The target is a ubiquitin-conjugating (UBC) domain protein from the tapeworm family Diphyllobothriidae: MACQGMRNYLKDLRSLYINIGDSTNEQAIISSVCGGTLEILLTPNDGPYAHATFILEIAASDDYPRTCPEIRLLTPIFHPNINPQGGYICLSIMDDWNSCYSFLDVIKAVLFLLANPNFDSANNSFGSLPPEYRDRFNEVCKQFLAGFPIKGEVYPANENWCKWARANNCFPVPKLDQNSCESQPPTHSTSDVRETLPFPYT

The starting design is an 85-residue minibinder: MSNALTFEFETESGRTHELSLQFPPEDEDGEFPVIIQLNGGEPRQYNIDEAIEVLEDLLEELPEDSRDGKTMREIIEFLEDERDA

Structure prediction before any mutation:
Amino acid sequence: MACQGMRNYLKDLRSLYINIGDSTNEQAIISSVCGGTLEILLTPNDGPYAHATFILEIAASDDYPRTCPEIRLLTPIFHPNINPQGGYICLSIMDDWNSCYSFLDVIKAVLFLLANPNFDSANNSFGSLPPEYRDRFNEVCKQFLAGFPIKGEVYPANENWCKWARANNCFPVPKLDQNSCESQPPTHSTSDVRETLPFPYT
Amino acid sequence: MSNALTFEFETESGRTHELSLQFPPEDEDGEFPVIIQLNGGEPRQYNIDEAIEVLEDLLEELPEDSRDGKTMREIIEFLEDERDA
């Protein structure tokens, strides 16, 4: 943690603590603060990820807020603008950072992106989002949240979402016993694809 | 428990310390308490004035113009801002 940014970091952290609940409609809470790194537990209340939980990591830069913090989503997600491996998030607020922005602004931008995926921008770790995944996006999200394979890759199930889905009799059936999970062969292009930061999500 | 800030610093004697700060919610009296834990010892809750004194004492043990001393001064200034706001 750099000395020049500590005062401003602590002011912003205190403001975040006070305002995070009301300003996010209870969709975010601070779960950890260590060494200038925040972990924010996100629980969207609307959109395809409602009832799921995600951990957002925000690492303050040495001279925060002069330079933007580093962010990533530690919890895997099937989302056209987020890489489930490594958690890179494509957000315009990070590209056009302003020293007047706050941790709360970042959190609200991520929550907006979760509620409003941008299908017109770059891709996730599965390469370009195939047309059948766009047409079935909500169903594919449910398969991913349940821990079922997507394009042959398996990620940990979202425990809170699974608990909710079982309690509400909407836990999905795996698509492997039908032909709906057979979409495209795995590709080698995932690591070569540059994600585009869409402005509509800010 | 969510607001821990932890960093390490080195005194002029060469000893390394670990300082943990927590900013729990305002209590019913509207005060902003500060929880300070040093070197894995017992966390202790202070009011802002007391927390400033603790950190000023620690600052006296740091080398002049050191990076750690500047960081500690920034923390004290933050608390002074909250006290005076």

The site centres on a target helix that presents hydrophobic Met6 and Leu10 beside positively charged Arg7, Lys11 and Arg14, with a strand at Ser31 to Cys34 nearby. The binder meets it mainly with its second helix. None of these binders has been made or tested, so every structure and binding outcome here is a prediction.

## Positions 2 and 26

Does S2V/E26D gain or lose predicted affinity relative to the starting design? It gains. The binder's Ser2 only grazes the target's Tyr17, whereas Val2 rests against both Tyr17 and Val33. Residue 26 makes no lasting contact in either form, so the added hydrophobic packing is the likelier cause, though the replacements are not tested apart. This variant becomes the working design.

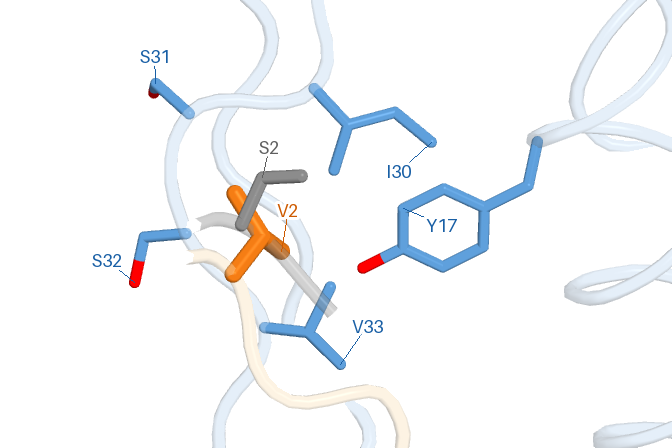
S2V, with the old side chain in gray, the new one in orange, and target residues, including Tyr17 and Val33, in blue. Here and below, any dashes link polar atoms that lie close in one sampled model; only those that persist from model to model count as bonds in the text.

## Positions 71 and 74

T71S/E74F: keep or toss, going by predicted binding? Toss; it is far worse. In the binder's second helix, Thr71 and Glu74 both lie against the target's Cys3 and Met6, and Glu74 hydrogen-bonds to the backbone of Arg7. Serine lacks threonine's methyl group and phenylalanine cannot make that bond, so either may contribute. The variant has no reliable docked structure to inspect.

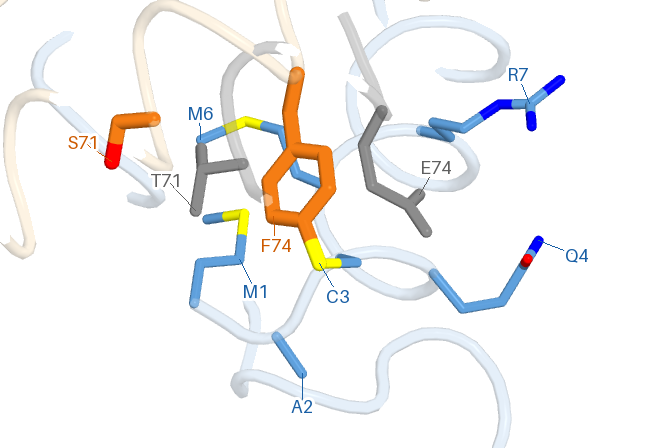
T71S/E74F near the target's Cys3, Met6 and Arg7.

## Positions 67 and 74

Is it true that R67M/E74K and the working design are predicted to bind about equally? No, the variant fares far worse and cannot be placed with confidence. The binder's Arg67 only brushes the target's Ala2 and Cys3, so suspicion falls on Lys74, which would bring a positive charge beside the target's Arg7 and give up the backbone hydrogen bond.

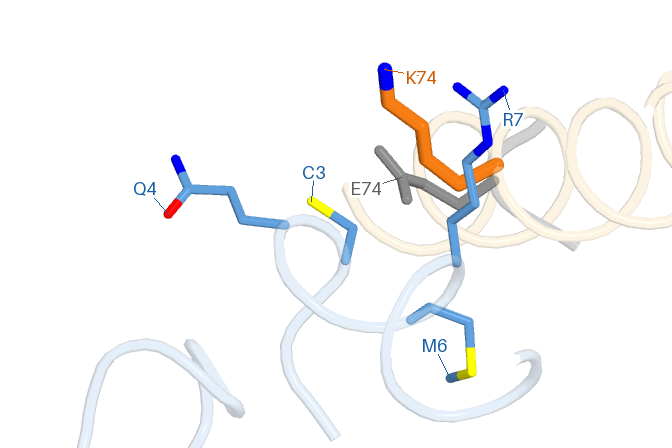
E74K overlaid on the earlier pose, with the target's Cys3, Met6 and Arg7.

## Positions 32 and 75

Is F32A/I75F a gain, a loss or neutral for predicted binding? A large loss, with no dependable pose. The binder's loop residue Phe32 leans on the target's Arg14, and its helix residue Ile75 fits against Met6 and Leu10. Alanine probably leaves a gap at the first spot, while phenylalanine may crowd the second.

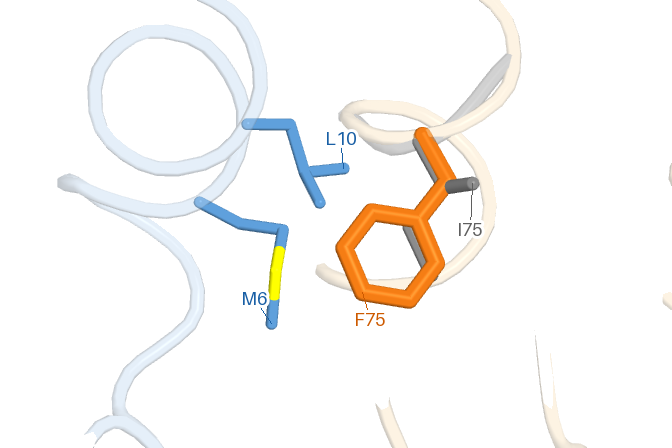
I75F overlaid on the earlier pose, beside the target's Met6 and Leu10.

## Positions 23 and 75

Does F23L/I75Y gain or lose predicted affinity? It loses heavily, and its placement is uncertain. The binder's Phe23, in the second strand, makes only glancing contact with the target's Leu10. A second setback with a ring at 75 suggests that the space by Met6 and Leu10 suits a compact aliphatic side chain, although Leu23 could also disturb the binder's own packing.

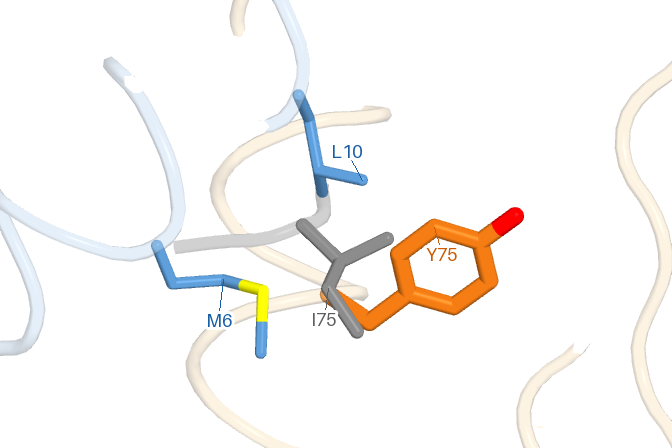
I75Y beside the target's Met6 and Leu10.

## Positions 4, 32 and 81

A4V/F32M/D81R: keep or toss? Toss; predicted binding drops sharply, and no convincing complex emerges. The binder's Asp81 forms salt bridges with the target's Arg7 and Lys11, so arginine would turn attraction into repulsion. That is a plausible cause, but the variant also removes Phe32's ring from the target's Arg14 and enlarges Ala4, which sits just within reach of Tyr9, Leu13 and Val33.

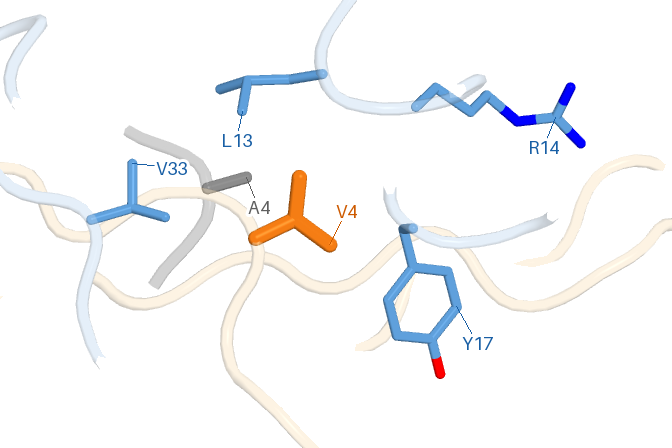
A4V with the target's Leu13, Arg14, Tyr17 and Val33.

## Positions 74 and 77

E74R/E77D is expected to bind about as well as the working design: true or false? False; it does far worse, without a trustworthy pose. Both of the binder's glutamates contact the target's Arg7, Glu77 through a salt bridge. Arginine at 74 would set like charges together, and the shorter Asp77 may struggle to reach its partner.

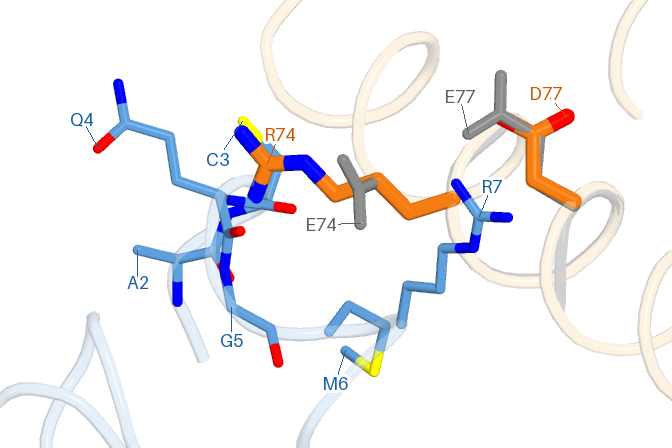
E74R/E77D overlaid on the earlier pose, near the target's Cys3, Met6 and Arg7.

## Position 3

Is N3W a gain, a loss or neutral for predicted binding? A gain. Asn3, in the binder's first strand, scarcely meets the target's Val33, while Trp3 spreads across Leu10, Leu13, Arg14 and Tyr17. The binder's Val2 gives up its packing on Tyr17 and Val33, but burying the broad indole ring apparently more than compensates. Trp3 joins the working design.

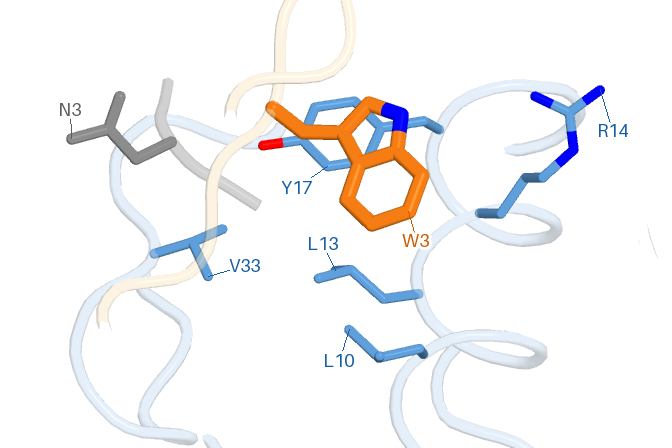
N3W with the target's Leu10, Leu13, Arg14, Tyr17 and Val33.

## Positions 3, 78, 81 and 82

Does W3R/F78H/D81N/E82A gain or lose predicted affinity? It loses a great deal and has no credible docking. The binder trades Trp3 for a positive charge near the target's Arg14, and Phe78, which covers Arg7, Leu10 and Lys11, for a more polar ring. It also drops the acids that pair with Arg7, Lys11 and Arg14. Any of these changes could hurt.

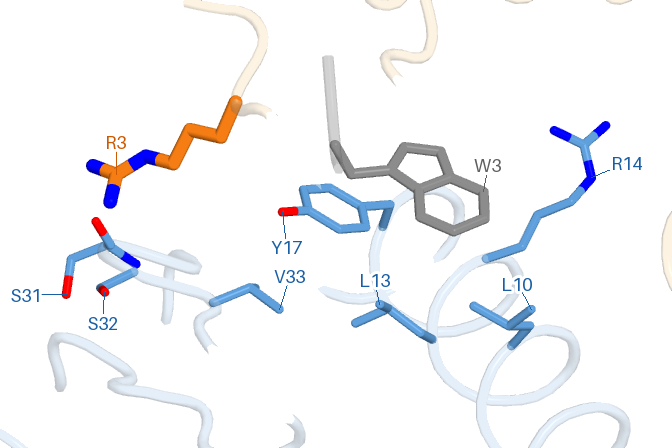
W3R overlaid on the earlier pose, with the target's Leu10, Leu13, Arg14 and Tyr17.

## Position 2

V2D: keep or toss, as far as predicted binding goes? Toss; it worsens. The binder's Val2 is by now only skimming the target's Tyr17, and Asp2 settles against Ser32 as the pose shifts. The binder gains backbone hydrogen bonds from Trp3 to Val33 and from Ala4 to Tyr9, and its Phe23 packs against Leu10. However, Trp3 leaves Leu13, Arg14 and Tyr17, a cost that the new contacts seemingly do not repay here.

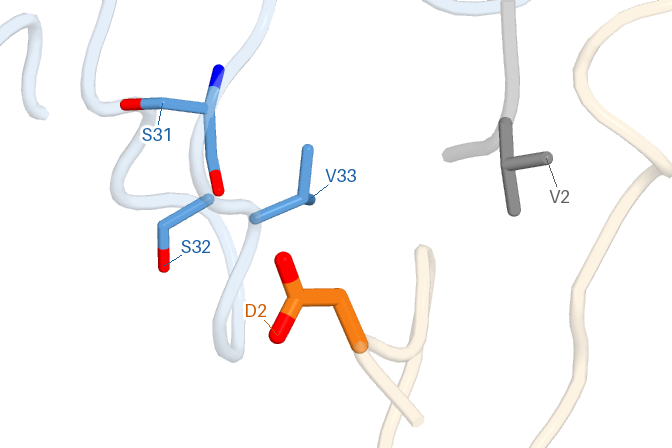
V2D by the target's Ser31, Ser32 and Val33, with the old binder overlaid on the new pose.

## Positions 2, 5, 63 and 74

Is it true that V2D/L5V/P63D/E74Q is predicted to bind about as well as the working design? No, it is predicted to bind better, and all four replacements are carried forward. Asp2 again meets the target's Ser32 and Trp3 sheds the same packing, but the Trp3 backbone now bonds to Gly35 as well as Val33. The binder's Val5 keeps Leu5's contacts with Met6 and Leu10, and residue 63 stays off the interface.

Gln74 hydrogen-bonds to the target backbone at Cys3, Gln4, Met6 and Arg7, where glutamate bonds only to Arg7. An amide can both donate and accept hydrogen bonds, which may suit this stretch. Since V2D alone is a loss, its companions evidently make the difference, though none is isolated.

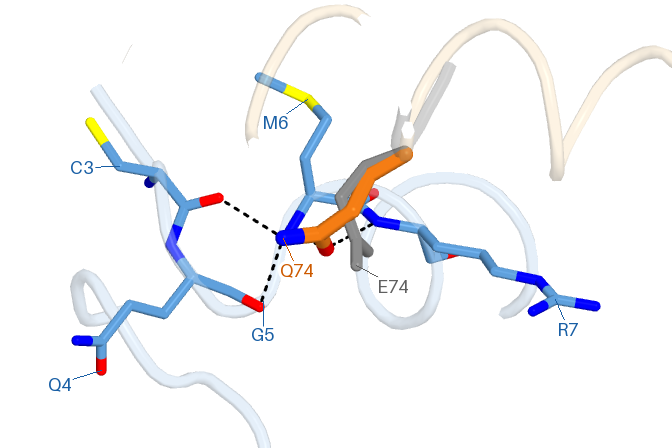
E74Q beside the target's Cys3, Gln4, Gly5, Met6 and Arg7.

## Positions 26, 67 and 74

Is D26W/R67S/Q74S a gain, a loss or neutral for predicted binding? A loss. In the current pose the binder's Asp26 pairs with the target's Arg14, and its Arg67 touches Cys3 and pairs with the target's Asp62. Neither Trp26 nor Ser67 holds a contact. The short Ser74 retains only a bond to the Cys3 backbone and packing on Met6. All three positions give something up, so the cost may be shared.

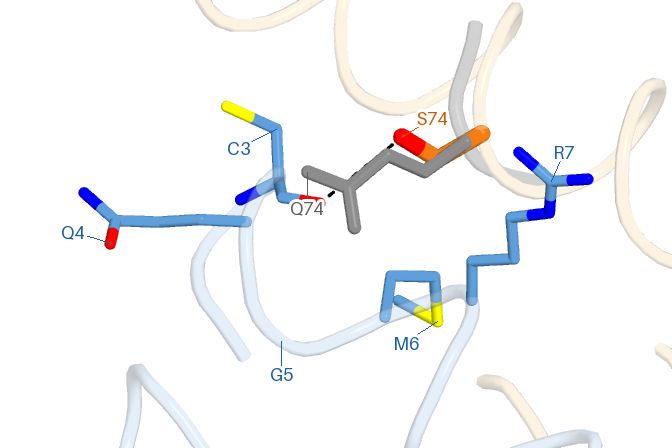
Q74S near the target's Cys3, Gln4, Met6 and Arg7.

## Positions 20, 24 and 32

Does S20N/P24A/F32L gain or lose predicted affinity? It gains, and becomes the working design. The replaced residues' own contacts do not explain why: 20 and 24 have no lasting ones, and Leu32 lies on the target's Arg14 as Phe32 does. Nearby, though, the binder's Gln22 gains a hydrogen bond to Tyr17 and its Phe23 gains packing on Leu13 and Arg14, while Glu82 loses packing on Arg14. The replacements may let the second strand settle closer.

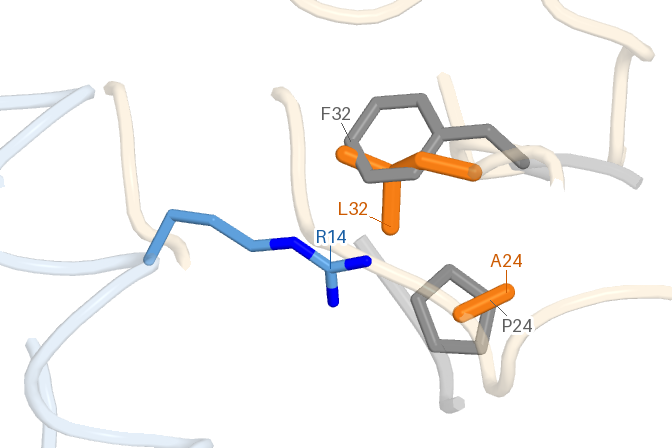
P24A/F32L with the target's Arg14.

## Position 78

F78L: keep or toss, judged by predicted binding? Toss; it is far worse, and no reliable pose remains. The binder's Phe78 lies across the target's Leu10 and against Arg7, Lys11 and Arg14, whose long side chains offer hydrocarbon surface. Leucine is hydrophobic too, so this lone replacement suggests that the ring's size and flat shape matter.

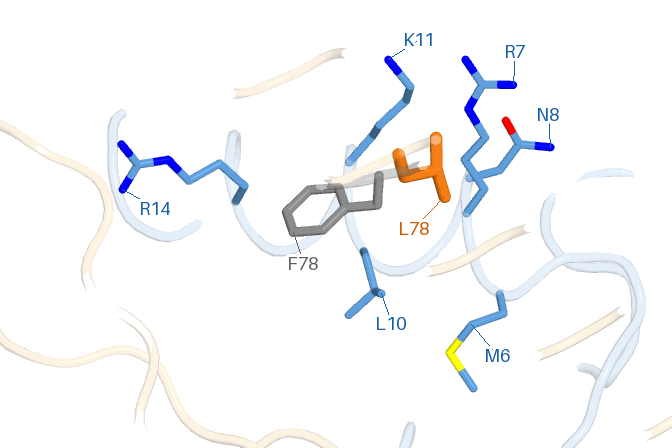
F78L overlaid on the earlier pose, with the target's Arg7, Leu10, Lys11 and Arg14.

## Positions 18, 22, 26 and 74

E18T/Q22G/D26P/Q74E and the working design are expected to bind about equally: true or false? False; the variant is far worse. Binder residue 18 stays clear of the target, but Gly22 forfeits the hydrogen bond to Tyr17 and Pro26 the salt bridge to Arg14. Glu74 keeps the bond to Arg7's backbone while losing the one to Met6, along with packing on Gln4. Earlier designs tolerate Glu74, so the drop probably reflects several losses together.

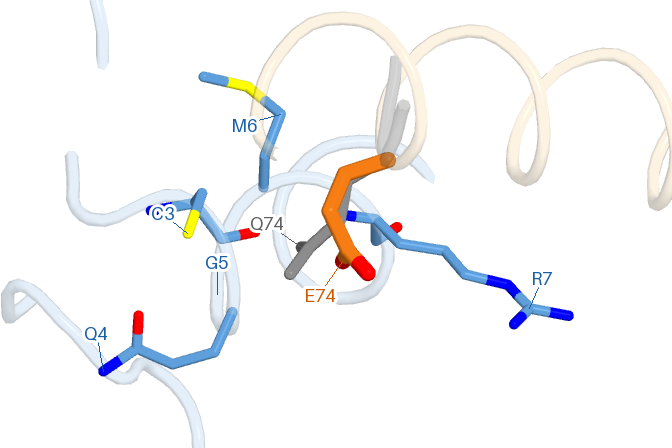
Q74E beside the target's Gln4, Met6 and Arg7.

## Positions 26, 32 and 81

Is D26W/L32Q/D81K a gain, a loss or neutral for predicted binding? A large loss. The binder's Trp26 does pack on the target's Arg14 and Tyr17 this time, but at the price of a salt bridge. Gln32 leaves Arg14, and Lys81 loses both of Asp81's salt bridges, as expected of a positive charge facing Arg7 and Lys11. The binder's Gln22 and Phe23 also lose their recently gained contacts.

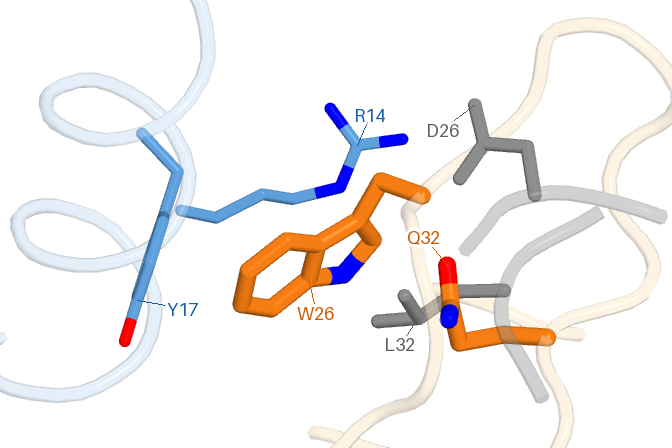
D26W/L32Q with the target's Arg14 and Tyr17.

## What the predictions favor

The best design overall is the S20N/P24A/F32L variant, which is predicted to bind far better than the start, with a confidently modelled interface. Its sequence is: MDWAVTFEFETESGRTHELNLQFAPDDEDGELPVIIQLNGGEPRQYNIDEAIEVLEDLLEELDEDSRDGKTMRQIIEFLEDERDA

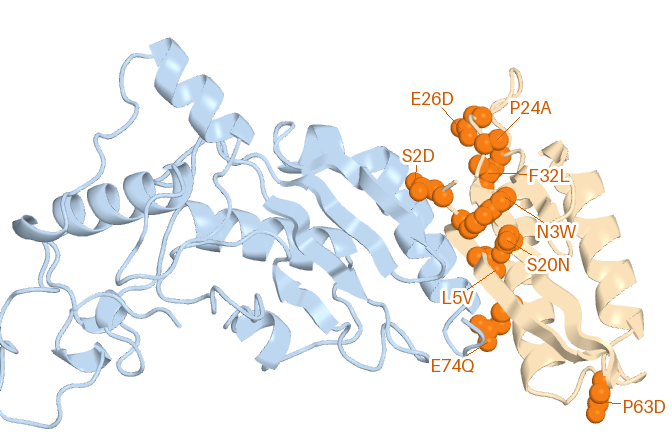
The final complex, with the target in pale blue, the binder in pale orange and the side chains that differ from the start as orange spheres.

The predictions favor a hydrophobic centre over the target's Met6 and Leu10, with aliphatic side chains at binder positions 5 and 75 and an aromatic ring at 78. Phe23 extends this cover to Leu13 and Tyr17, and leucine or phenylalanine at 32 rests on Arg14. Around the centre they favor acids: Glu77 and Asp81 for the target's Arg7 and Lys11, and Asp26 and Glu82 for Arg14.

Hydrogen bonds secure the edges, from the binder's Gln74 to the target backbone at Met6 and Arg7, from Gln22 to Tyr17, and from the first strand's backbone to Val33, Gly35 and Tyr9. Tryptophan at 3 helps when introduced, though it ends up engaging through its backbone, and Asp2 is favored only in combination.

The clearest thing to avoid is shrinking Phe78 to leucine. Positive charges at 74 or 81, rings at 74 or 75, and removal of the acid at 26 also appear only in variants with worse predicted binding, although always alongside other replacements.